The starting design was an antibody Fv modelled against the PTS EIIA type-2 domain of the Haemophilus influenzae multiphosphoryl transfer protein, and it sat there mainly on its heavy chain. All structures and binding effects described here were computed predictions, and none was measured.

Target: LELSESNIHLNANAIDKQQAIEMAVSALVQAGNVENGYLQGMLARELQTSTFLGNGIAIPHGTLDTRLMVKKTGVQVFQFPQGIEWGEGNIAYVVIGIAARSDEHLSLLRQLTHVLSDEDTAAKLAKITDVAEFCAILMGE

Starting design: VH: QITLKESGPTLVKPTQTLTLTCTVSGFKRIFLEVNWIRQPPGKALEWLGVILVDHDKYYNAAFMSRLTITKDNSKNQVVLTMNNMDPVDTATYYCARLDYEQKIDGFAYWGQGTLVTVSS VL: DIQMTQSPSSLSASVGDRVTITCKASQDIDDELAWYQQKPGKAPKLLIYDATNRLTGVPDRFSGSGYGTDFTFTISSLQPEDIATYFCQQDYKVPFTFGQGTKLEIK

Backbone model:
């Protein structure tokens, strides 16, 4: 996993889940992770089952079909202090848009889960205002 | 401490559908990944598939056409469904997972296993 | 699929002997290899992950080495309680695959 401060967007705002997903895909396109058109894959994947992980975290990503659009595995992280309704009463305060090639998705998800499974750590990420500190925590440092 | 337990044991007739439930307890945090692995009598372990924390799934291609892994509404249970069972599918079935907190990449946690017998 | 070939398939040794089991992957898997012990009627027990890392609580007599395609599992001084079948497993790429096992017996 390659993660830098430029992949982290603190104090973001979105009106709903769809806009949050649109923001994540736009950032993934800008960073060179995915081709145009990945948005439809991420939206379609969300309709299959929610990508809410738990601990105030959502991890939207594309369908299996849209993995062909992934040029470079990576993530774009958005902090929404106001919270975003993610379905079934779940509120996401951190949204991690994921673009992963098929052979890298499992490894990437396991790396993120090492950090995000800790409830206290996840709660801290929802409130941090320092991008460098956010990045260090998410990288497991 | 994390524990896993498979439902069963189960007797299934040929062509019927197997349903197994893995119940996971001892979690401090909500993240649920479960691998299904089976062992036919006297044979090697066979990995069947996994459901990940993001609900994505990977299946062994050899079983893909008849295999479904889902999470139960309770989020502490993972269900394996395997269609069109045959006597060669007789095996001990295990659920297993990694230890995310300690970064252990092998299967650190296993259920005790459940015997599935397929016979007429 | 990555094939894991384990040898020997069975092994008989005396208490105190050094025991060596090998595992060969059909392609490069870096260090993404685990070793398990399985006693009759029990689930496998993870001993070593990432080729060389012993789990907490696993006795020092168990060790692993290797990188790439050739891996070795060693019991430095065999004990009576080590009677079991031992498996290697790659976790480099799905489907995860296991060696056929080595049945270890005491003479």
């Amino acid at each position: 996993l390659e993660l830098s401060e430029s992949n982290i967007h603190l104090n973001a705002n979105a009106i709903d889940k769809q806009q949050a997903i649109e923001m994540a895909v736009s950032a993934l396109v800008q960073a060179g992770n995915v081709e145009n058109g990945y948005l439809q894959g991420m939206l379609a994947r969300e309709l299959q089952t929610s990508t809410f992980l738990g601990n105030g975290i959502a991890i939207p990503h594309g369908t299996l079909d849209t993995r062909l659009m992934v040029k470079k595995t990576g993530v774009q992280v958005f902090q929404f202090p106001q919270g975003i309704e993610w379905g079934e009463g779940n509120i996401a305060y951190v949204v991690i848009g994921i673009a992963a090639r098929s052979d890298e998705h499992l490894s990437l998800l396991r790396q993120l889960t090492h950090v995000l499974s800790d409830e206290d750590t996840a709660a801290k990420l929802a409130k941090i205002t320092d991008v460098a500190e956010f990045c260090a925590i998410l990288m497991g440092e | 401490q994390i524990t896993l337990k498979e439902s069963g044991p189960t007797l299934v007739k040929p062509t019927q559908t197997l349903t197994l439930t893995c119940t996971v307890s001892g979690f401090k945090r909500i993240f649920l990944e479960v691998n299904w692995i089976r062992q036919p009598p006297g044979k090697a372990l066979e990995w069947l598939g996994v459901i990940l924390v993001d609900h994505d799934k990977y299946y062994n291609a050899a079983f893909m056409s008849r295999l479904t892994i889902t999470k139960d509404n309770s989020k502490n249970q993972v269900v394996l469904t395997m269609n069109n069972m045959d006597p060669v599918d007789t095996a001990t079935y295990y659920c297993a997972r990694l230890d995310y907190e300690q970064k252990i990449d092998g299967f650190a946690y296993w259920g005790q296993g459940t015997l599935v017998t397929v016979s007429s | 699929d990555i094939q894991m070939t384990q040898s020997p398939s069975s092994l008989s040794a005396s208490v105190g002997d050094r025991v060596t089991i090998t595992c060969k992957a059909s392609q490069d898997i870096d260090d993404e290899l685990a070793w398990y012990q399985q006693k009759p009627g029990k689930a496998p027990k993870l001993l070593i992950y990432d080729a060389t890392n012993r789990l907490t609580g696993v006795p020092d007599r168990f060790s692993g080495s290797g990188y790439g395609t050739d891996f070795t599992f060693t019991i430095s001084s065999l004990q009576p309680e080590d009677i079991a079948t031992y498996f290697c497993q790659q976790d480099y790429k799905v489907p995860f695959t296991f060696g056929q096992g080595t049945k270890l017996e005491i003479k």

Numbering ran sequentially along each chain, with antibody residues marked heavy or light. In CDR-H2, heavy Leu52 and Val53 covered a hydrophobic patch formed by target Leu53, Leu106 and Leu109. Heavy Asp54 hydrogen-bonded to target His61 and His105, heavy Asp56 formed salt bridges with target Arg45 and Arg67, and heavy Tyr58 also bonded to that Arg67. Along a target helix, heavy Glu33 paired with Arg110, while heavy Phe31 and Tyr100 lay against its Thr113. Light Phe96 rested on target Leu106.

The first variant put glutamine in place of heavy Arg29 and tyrosine in place of heavy Phe31, and the modelled interaction got slightly weaker. The glutamine reached target Ser117, and the tyrosine added hydrogen bonds to target Asn55 and the backbones of Gly54 and Leu116. However, heavy Glu33 and Asp56 lost their salt bridges to target Arg110 and Arg67, which may have offset those gains.

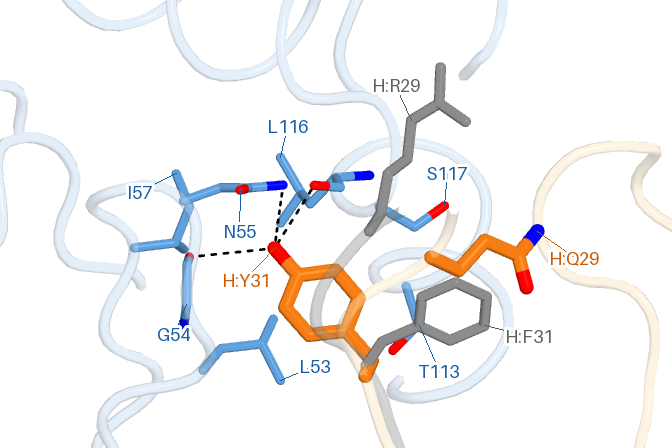
Tyrosine in place of heavy Phe31 and glutamine in place of heavy Arg29 near target Asn55, Leu116 and Ser117, with old side chains gray, new ones orange and target residues blue. The close-ups each come from a single predicted structure, whose polar contacts are dashed; the description keeps to bonds found in a majority of the models.

Lysine in place of heavy Arg29, with aspartate in place of heavy Leu98, was slightly disfavored by the calculation. Neither residue at heavy position 29 held a steady contact. The aspartate turned packing against target Arg110 into a salt bridge, but heavy Tyr100 lost its packing on that arginine and its backbone hydrogen bond to target His114. The new charge pair apparently did not repay the disturbance.

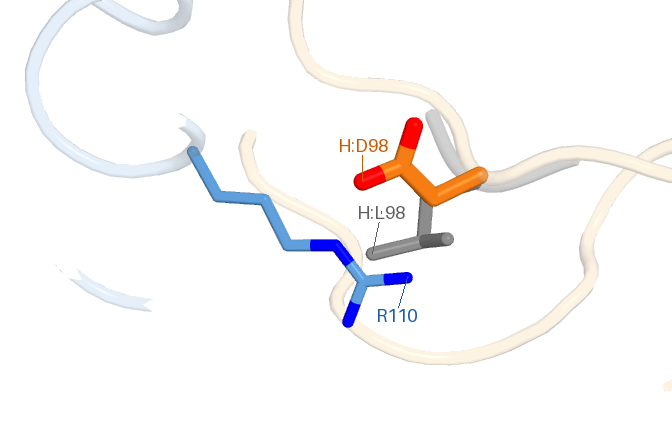
Aspartate in place of heavy Leu98, beside target Arg110.

Serine in place of heavy His55 and histidine in place of heavy Tyr100 left predicted binding about the same. The serine, like its predecessor, only grazed the target. The new histidine gave up packing on target Arg110 and His114 but gained hydrogen bonds to Thr113 and Ser117, plausibly an even trade.

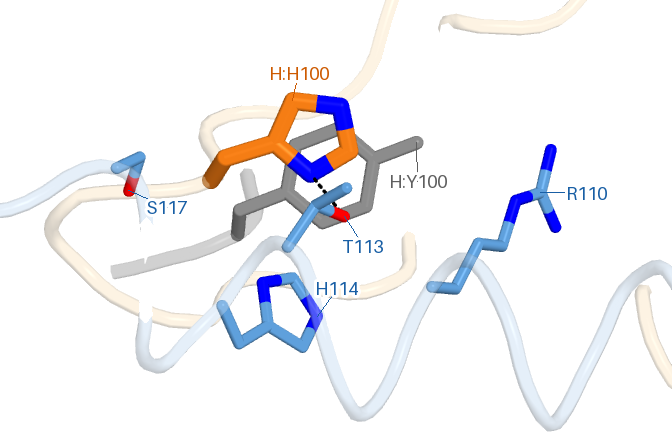
Histidine in place of heavy Tyr100, with target Arg110, Thr113, His114 and Ser117.

Serine in place of heavy Asp54, together with aspartate in place of heavy Tyr58, was predicted to weaken binding. The serine kept the backbone hydrogen bond to target Arg45 but lost the bonds to His61 and His105 and the packing on Ile59 and Leu109. The new aspartate retained none of the tyrosine's contacts. A carboxylate probably suited the target's histidine pair better than a short hydroxyl, though this variant could not separate the two mutations.

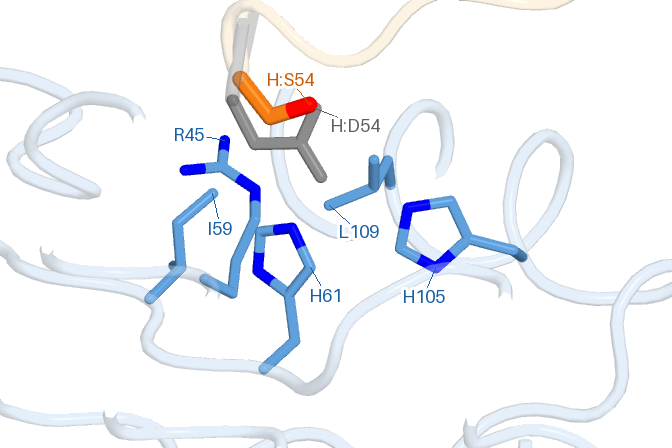
Serine in place of heavy Asp54, among target Arg45, Ile59, His61, His105 and Leu109.

Tryptophan in place of heavy Val53, on its own, was predicted to diminish binding. The valine had touched target Leu53 and Leu109; the indole left Leu109 and spread over Thr51, Phe52 and Ile59. Next door, heavy Asp54 gained a salt bridge to target Arg45 but lost Ile59, His105 and Leu109. The bulky ring seemed to have pushed its neighbor out of a good seat.

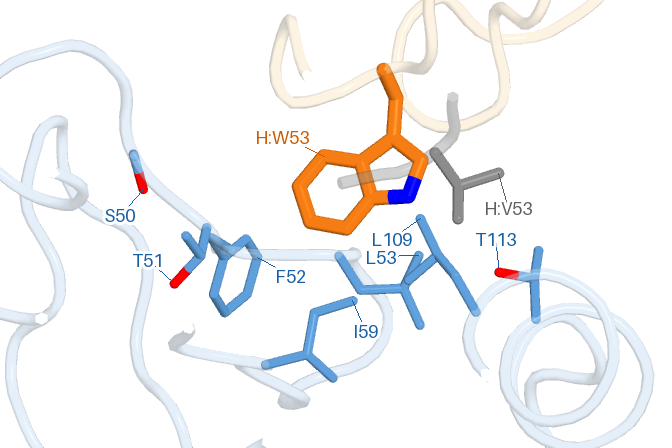
Tryptophan in place of heavy Val53, near target Thr51, Phe52, Leu53, Ile59 and Leu109.

With lysine in place of heavy Leu52 and leucine in place of heavy Asp54, the modelled interaction got far weaker. No reliable bound arrangement emerged, so new contacts could not be read. A likely cause was reversed chemistry: a charge where leucine had met target Leu106 and Leu109, and a hydrocarbon where aspartate had bonded to histidines.

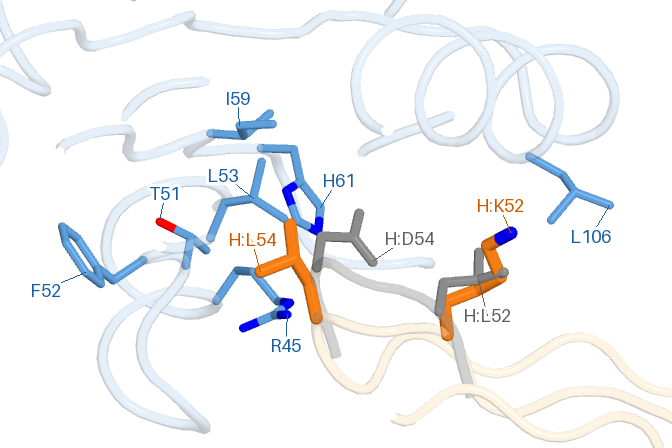
Lysine in place of heavy Leu52 and leucine in place of heavy Asp54, with target Arg45, Ile59, His61 and Leu106.

Glycine in place of heavy Ile30, with serine in place of heavy His55, was predicted to strengthen binding. Before and after, the first position only brushed target Leu53, and the second Arg45, Thr49 and Ser50, so contacts did not explain the gain. The same serine had appeared in a neutral pair, hinting at a role for glycine without isolating it. Both mutations entered the baseline, which until then had been the starting design.

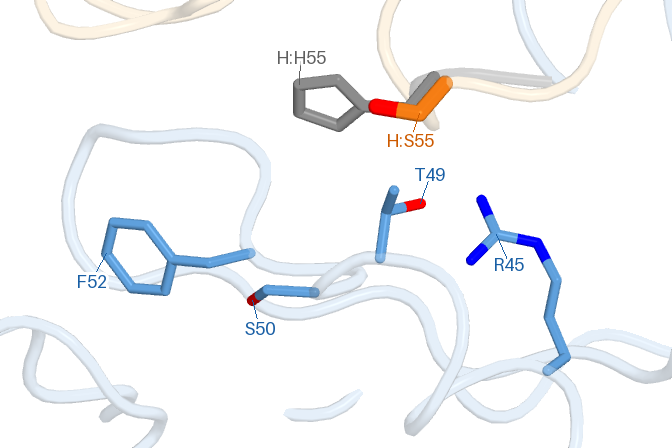
Serine in place of heavy His55, near target Arg45, Thr49 and Ser50.

Serine in place of heavy Asp99 and threonine in place of heavy Lys103 made no appreciable difference to the calculation, and the baseline stayed. The serine remained at the fringe of target His114, and the threonine packed against that histidine as the lysine had. This contact apparently did not require a long, charged side chain.

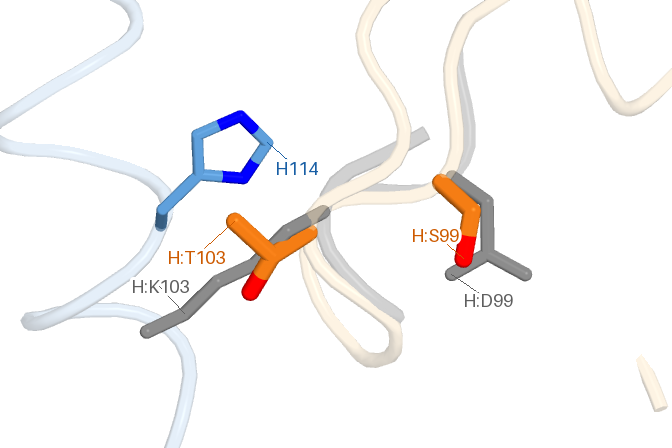
Serine in place of heavy Asp99 and threonine in place of heavy Lys103, beside target His114.

Tryptophans in place of both heavy Glu33 and heavy Leu52 were strongly disfavored by the calculation. The antibody could no longer be placed with confidence. The glutamate had paired with target Arg110 and the leucine had fitted against Leu106 and Leu109; two large rings may simply have found no room along that helix.

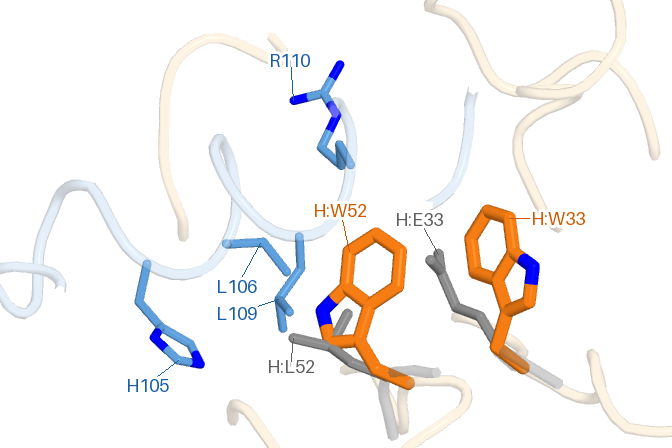
Tryptophans in place of heavy Glu33 and Leu52, with target His105, Leu106, Leu109 and Arg110.

Methionine in place of light Phe96 left the modelled interaction essentially unchanged and was not kept. In this baseline the phenylalanine only skimmed target Leu106 and Arg110, as did the methionine. Elsewhere, light Asp91 gained a salt bridge to target Arg110, perhaps balancing the bonds that heavy Asp56 and Tyr58 lost to target Arg67.

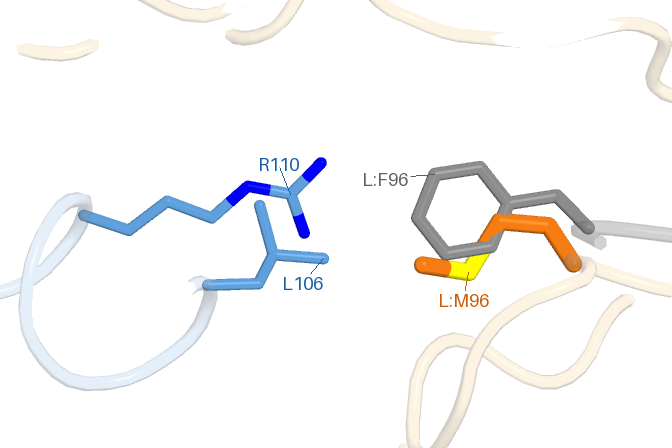
Methionine in place of light Phe96, near target Leu106 and Arg110.

Glutamine in place of heavy Asp56, with threonine in place of light Phe96, was predicted to diminish binding greatly. The neutral amide still lay against target His105 but lost the salt bridges to Arg45 and Arg67 and the hydrogen bond to His61. Heavy Asp54 also shed contacts, and the threonine made no lasting one. Removing the charge between two arginines was the likelier cause, although the light-chain mutation could have contributed.

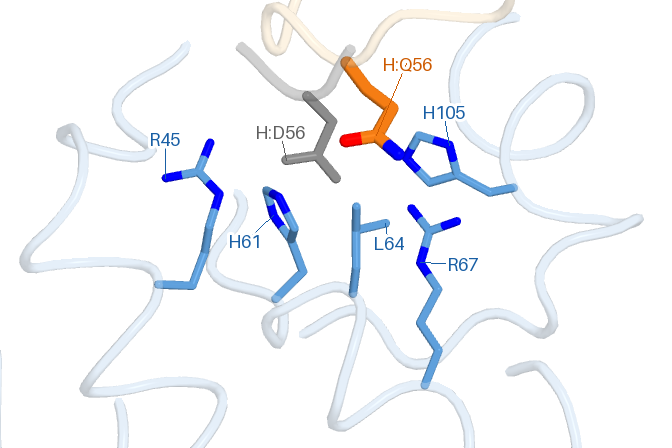
Glutamine in place of heavy Asp56, among target Arg45, His61, Arg67 and His105.

Glutamine in place of heavy Lys57 and lysine in place of heavy Glu101 were predicted to boost binding, and both joined the baseline. Heavy position 57 had no steady contact either way. The glutamate had grazed target Ser117, and the new lysine also approached Asp118. A better charge match near that acidic residue was plausible, but no salt bridge appeared, and neither mutation was tested alone.

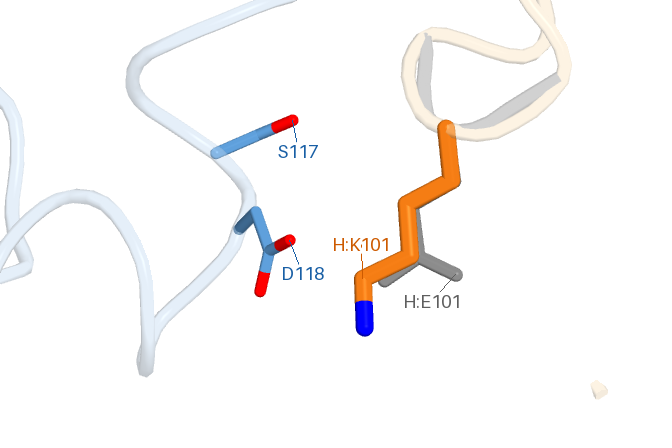
Lysine in place of heavy Glu101, near target Ser117 and Asp118.

With aspartate in place of heavy Tyr58 and asparagine in place of heavy Gln102, predicted binding held level and the baseline stood. The tyrosine's hydrogen bonds to target Arg67, Ser102 and His105 disappeared, while heavy position 102 stayed out of contact. New bonds from light Asp91 to target Arg110 may have compensated. This tolerance suggested that the earlier variant with the same aspartate had suffered mainly from losing heavy Asp54.

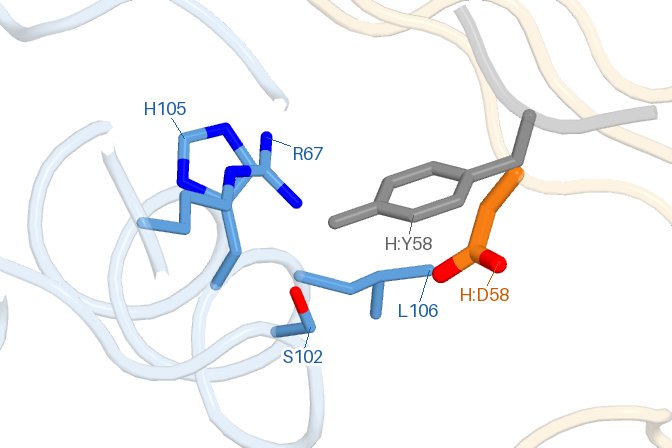
Aspartate in place of heavy Tyr58, with target Arg67, Ser102, His105 and Leu106.

Alanine in place of heavy Gly106 made the modelled interaction stronger and was carried forward. Neither residue steadily touched the target, but target Arg110 changed partners, leaving heavy Glu33 and Leu98 for heavy Asp105 and light Asp91. Heavy Val53 also reached target Thr113. Alanine restricts the backbone more than glycine, so it may have acted indirectly, by settling CDR-H3 into a better shape.

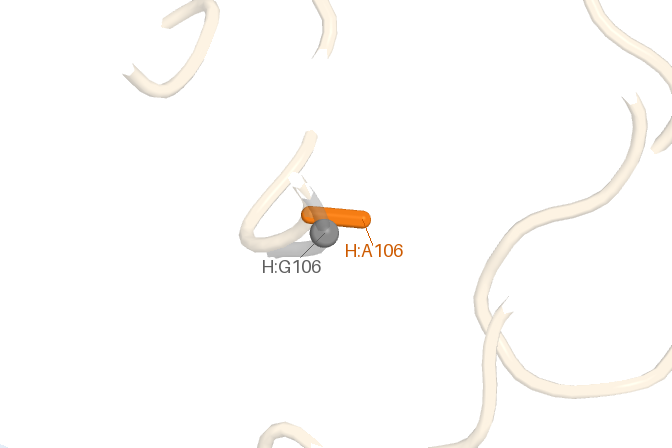
Alanine in place of heavy Gly106, with no target residue close enough to draw.

Histidine in place of heavy Tyr100, with asparagine in place of heavy Gln102, was neither favored nor disfavored by the calculation, and neither was kept. The tyrosine's packing on target Thr113 faded to a glancing touch, and the asparagine held no contact. A new backbone hydrogen bond from heavy Lys101 to target Ser117 perhaps made up the difference.

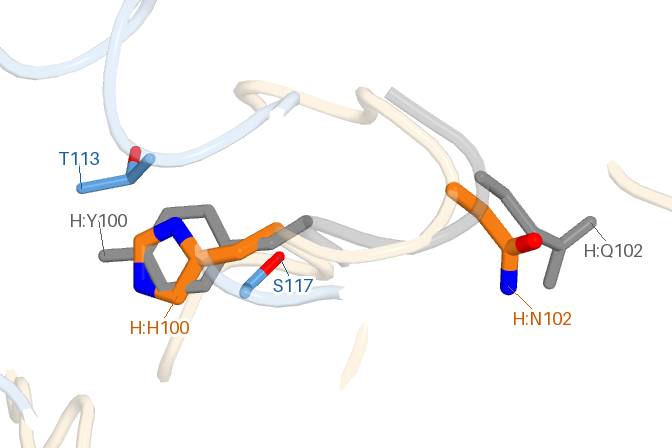
Histidine in place of heavy Tyr100 and asparagine in place of heavy Gln102, near target Thr113 and Ser117.

Tryptophan in place of heavy Gly30 left predicted binding much as it was, so the glycine stayed. Where glycine had scarcely reached target Leu53, the indole covered Phe52, Leu53, Gly54 and Asn90. Meanwhile heavy Asp54 lost its packing on target Ile59, and heavy Tyr58 on target His105. Added surface at the rim seemed to come at a cost to the center.

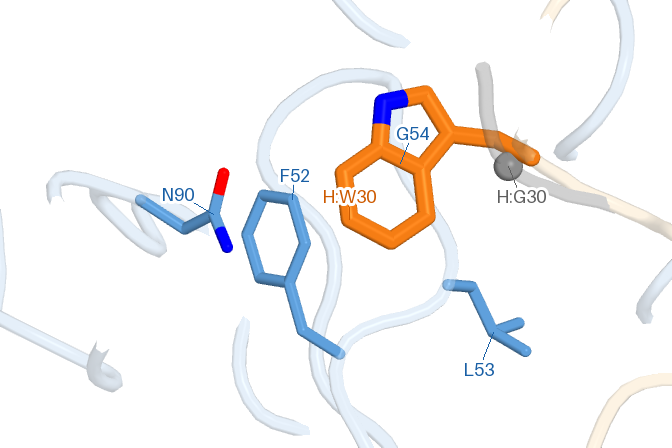
Tryptophan in place of heavy Gly30, with target Phe52, Leu53, Gly54 and Asn90.

The best design overall therefore carried five mutations, all in the heavy chain: glycine in place of Ile30, serine in place of His55, glutamine in place of Lys57, lysine in place of Glu101 and alanine in place of Gly106. Its interface was modelled with confidence, and its predicted binding was far stronger than at the start.

Final design: VH: QITLKESGPTLVKPTQTLTLTCTVSGFKRGFLEVNWIRQPPGKALEWLGVILVDSDQYYNAAFMSRLTITKDNSKNQVVLTMNNMDPVDTATYYCARLDYKQKIDAFAYWGQGTLVTVSS VL: DIQMTQSPSSLSASVGDRVTITCKASQDIDDELAWYQQKPGKAPKLLIYDATNRLTGVPDRFSGSGYGTDFTFTISSLQPEDIATYFCQQDYKVPFTFGQGTKLEIK

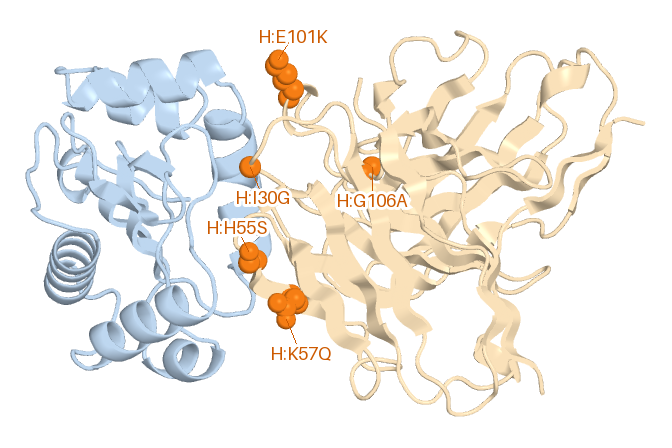
The whole final complex, with the target pale blue, the binder pale orange and side chains that differ from the start as orange spheres.

What the predictions favored against this target was an intact CDR-H2 core. That meant aspartates at heavy positions 54 and 56, facing target Arg45, His61, Arg67 and His105, and modest aliphatic side chains at heavy positions 52 and 53, on the target's leucine patch. Heavy Phe31 supplied aromatic packing alongside, whereas heavy positions 58, 100 and 103 tolerated the replacements tried, and target Arg110 accepted different partners.

The predicted gains came from positions with little or no direct contact: small residues at heavy 30 and 55, glutamine at heavy 57 paired with lysine at heavy 101, and alanine within CDR-H3. The calculation disfavored variants that neutralized the core aspartates or brought charge or bulky rings onto the leucine patch, and it did not reward extra contacts that came with a loosened core.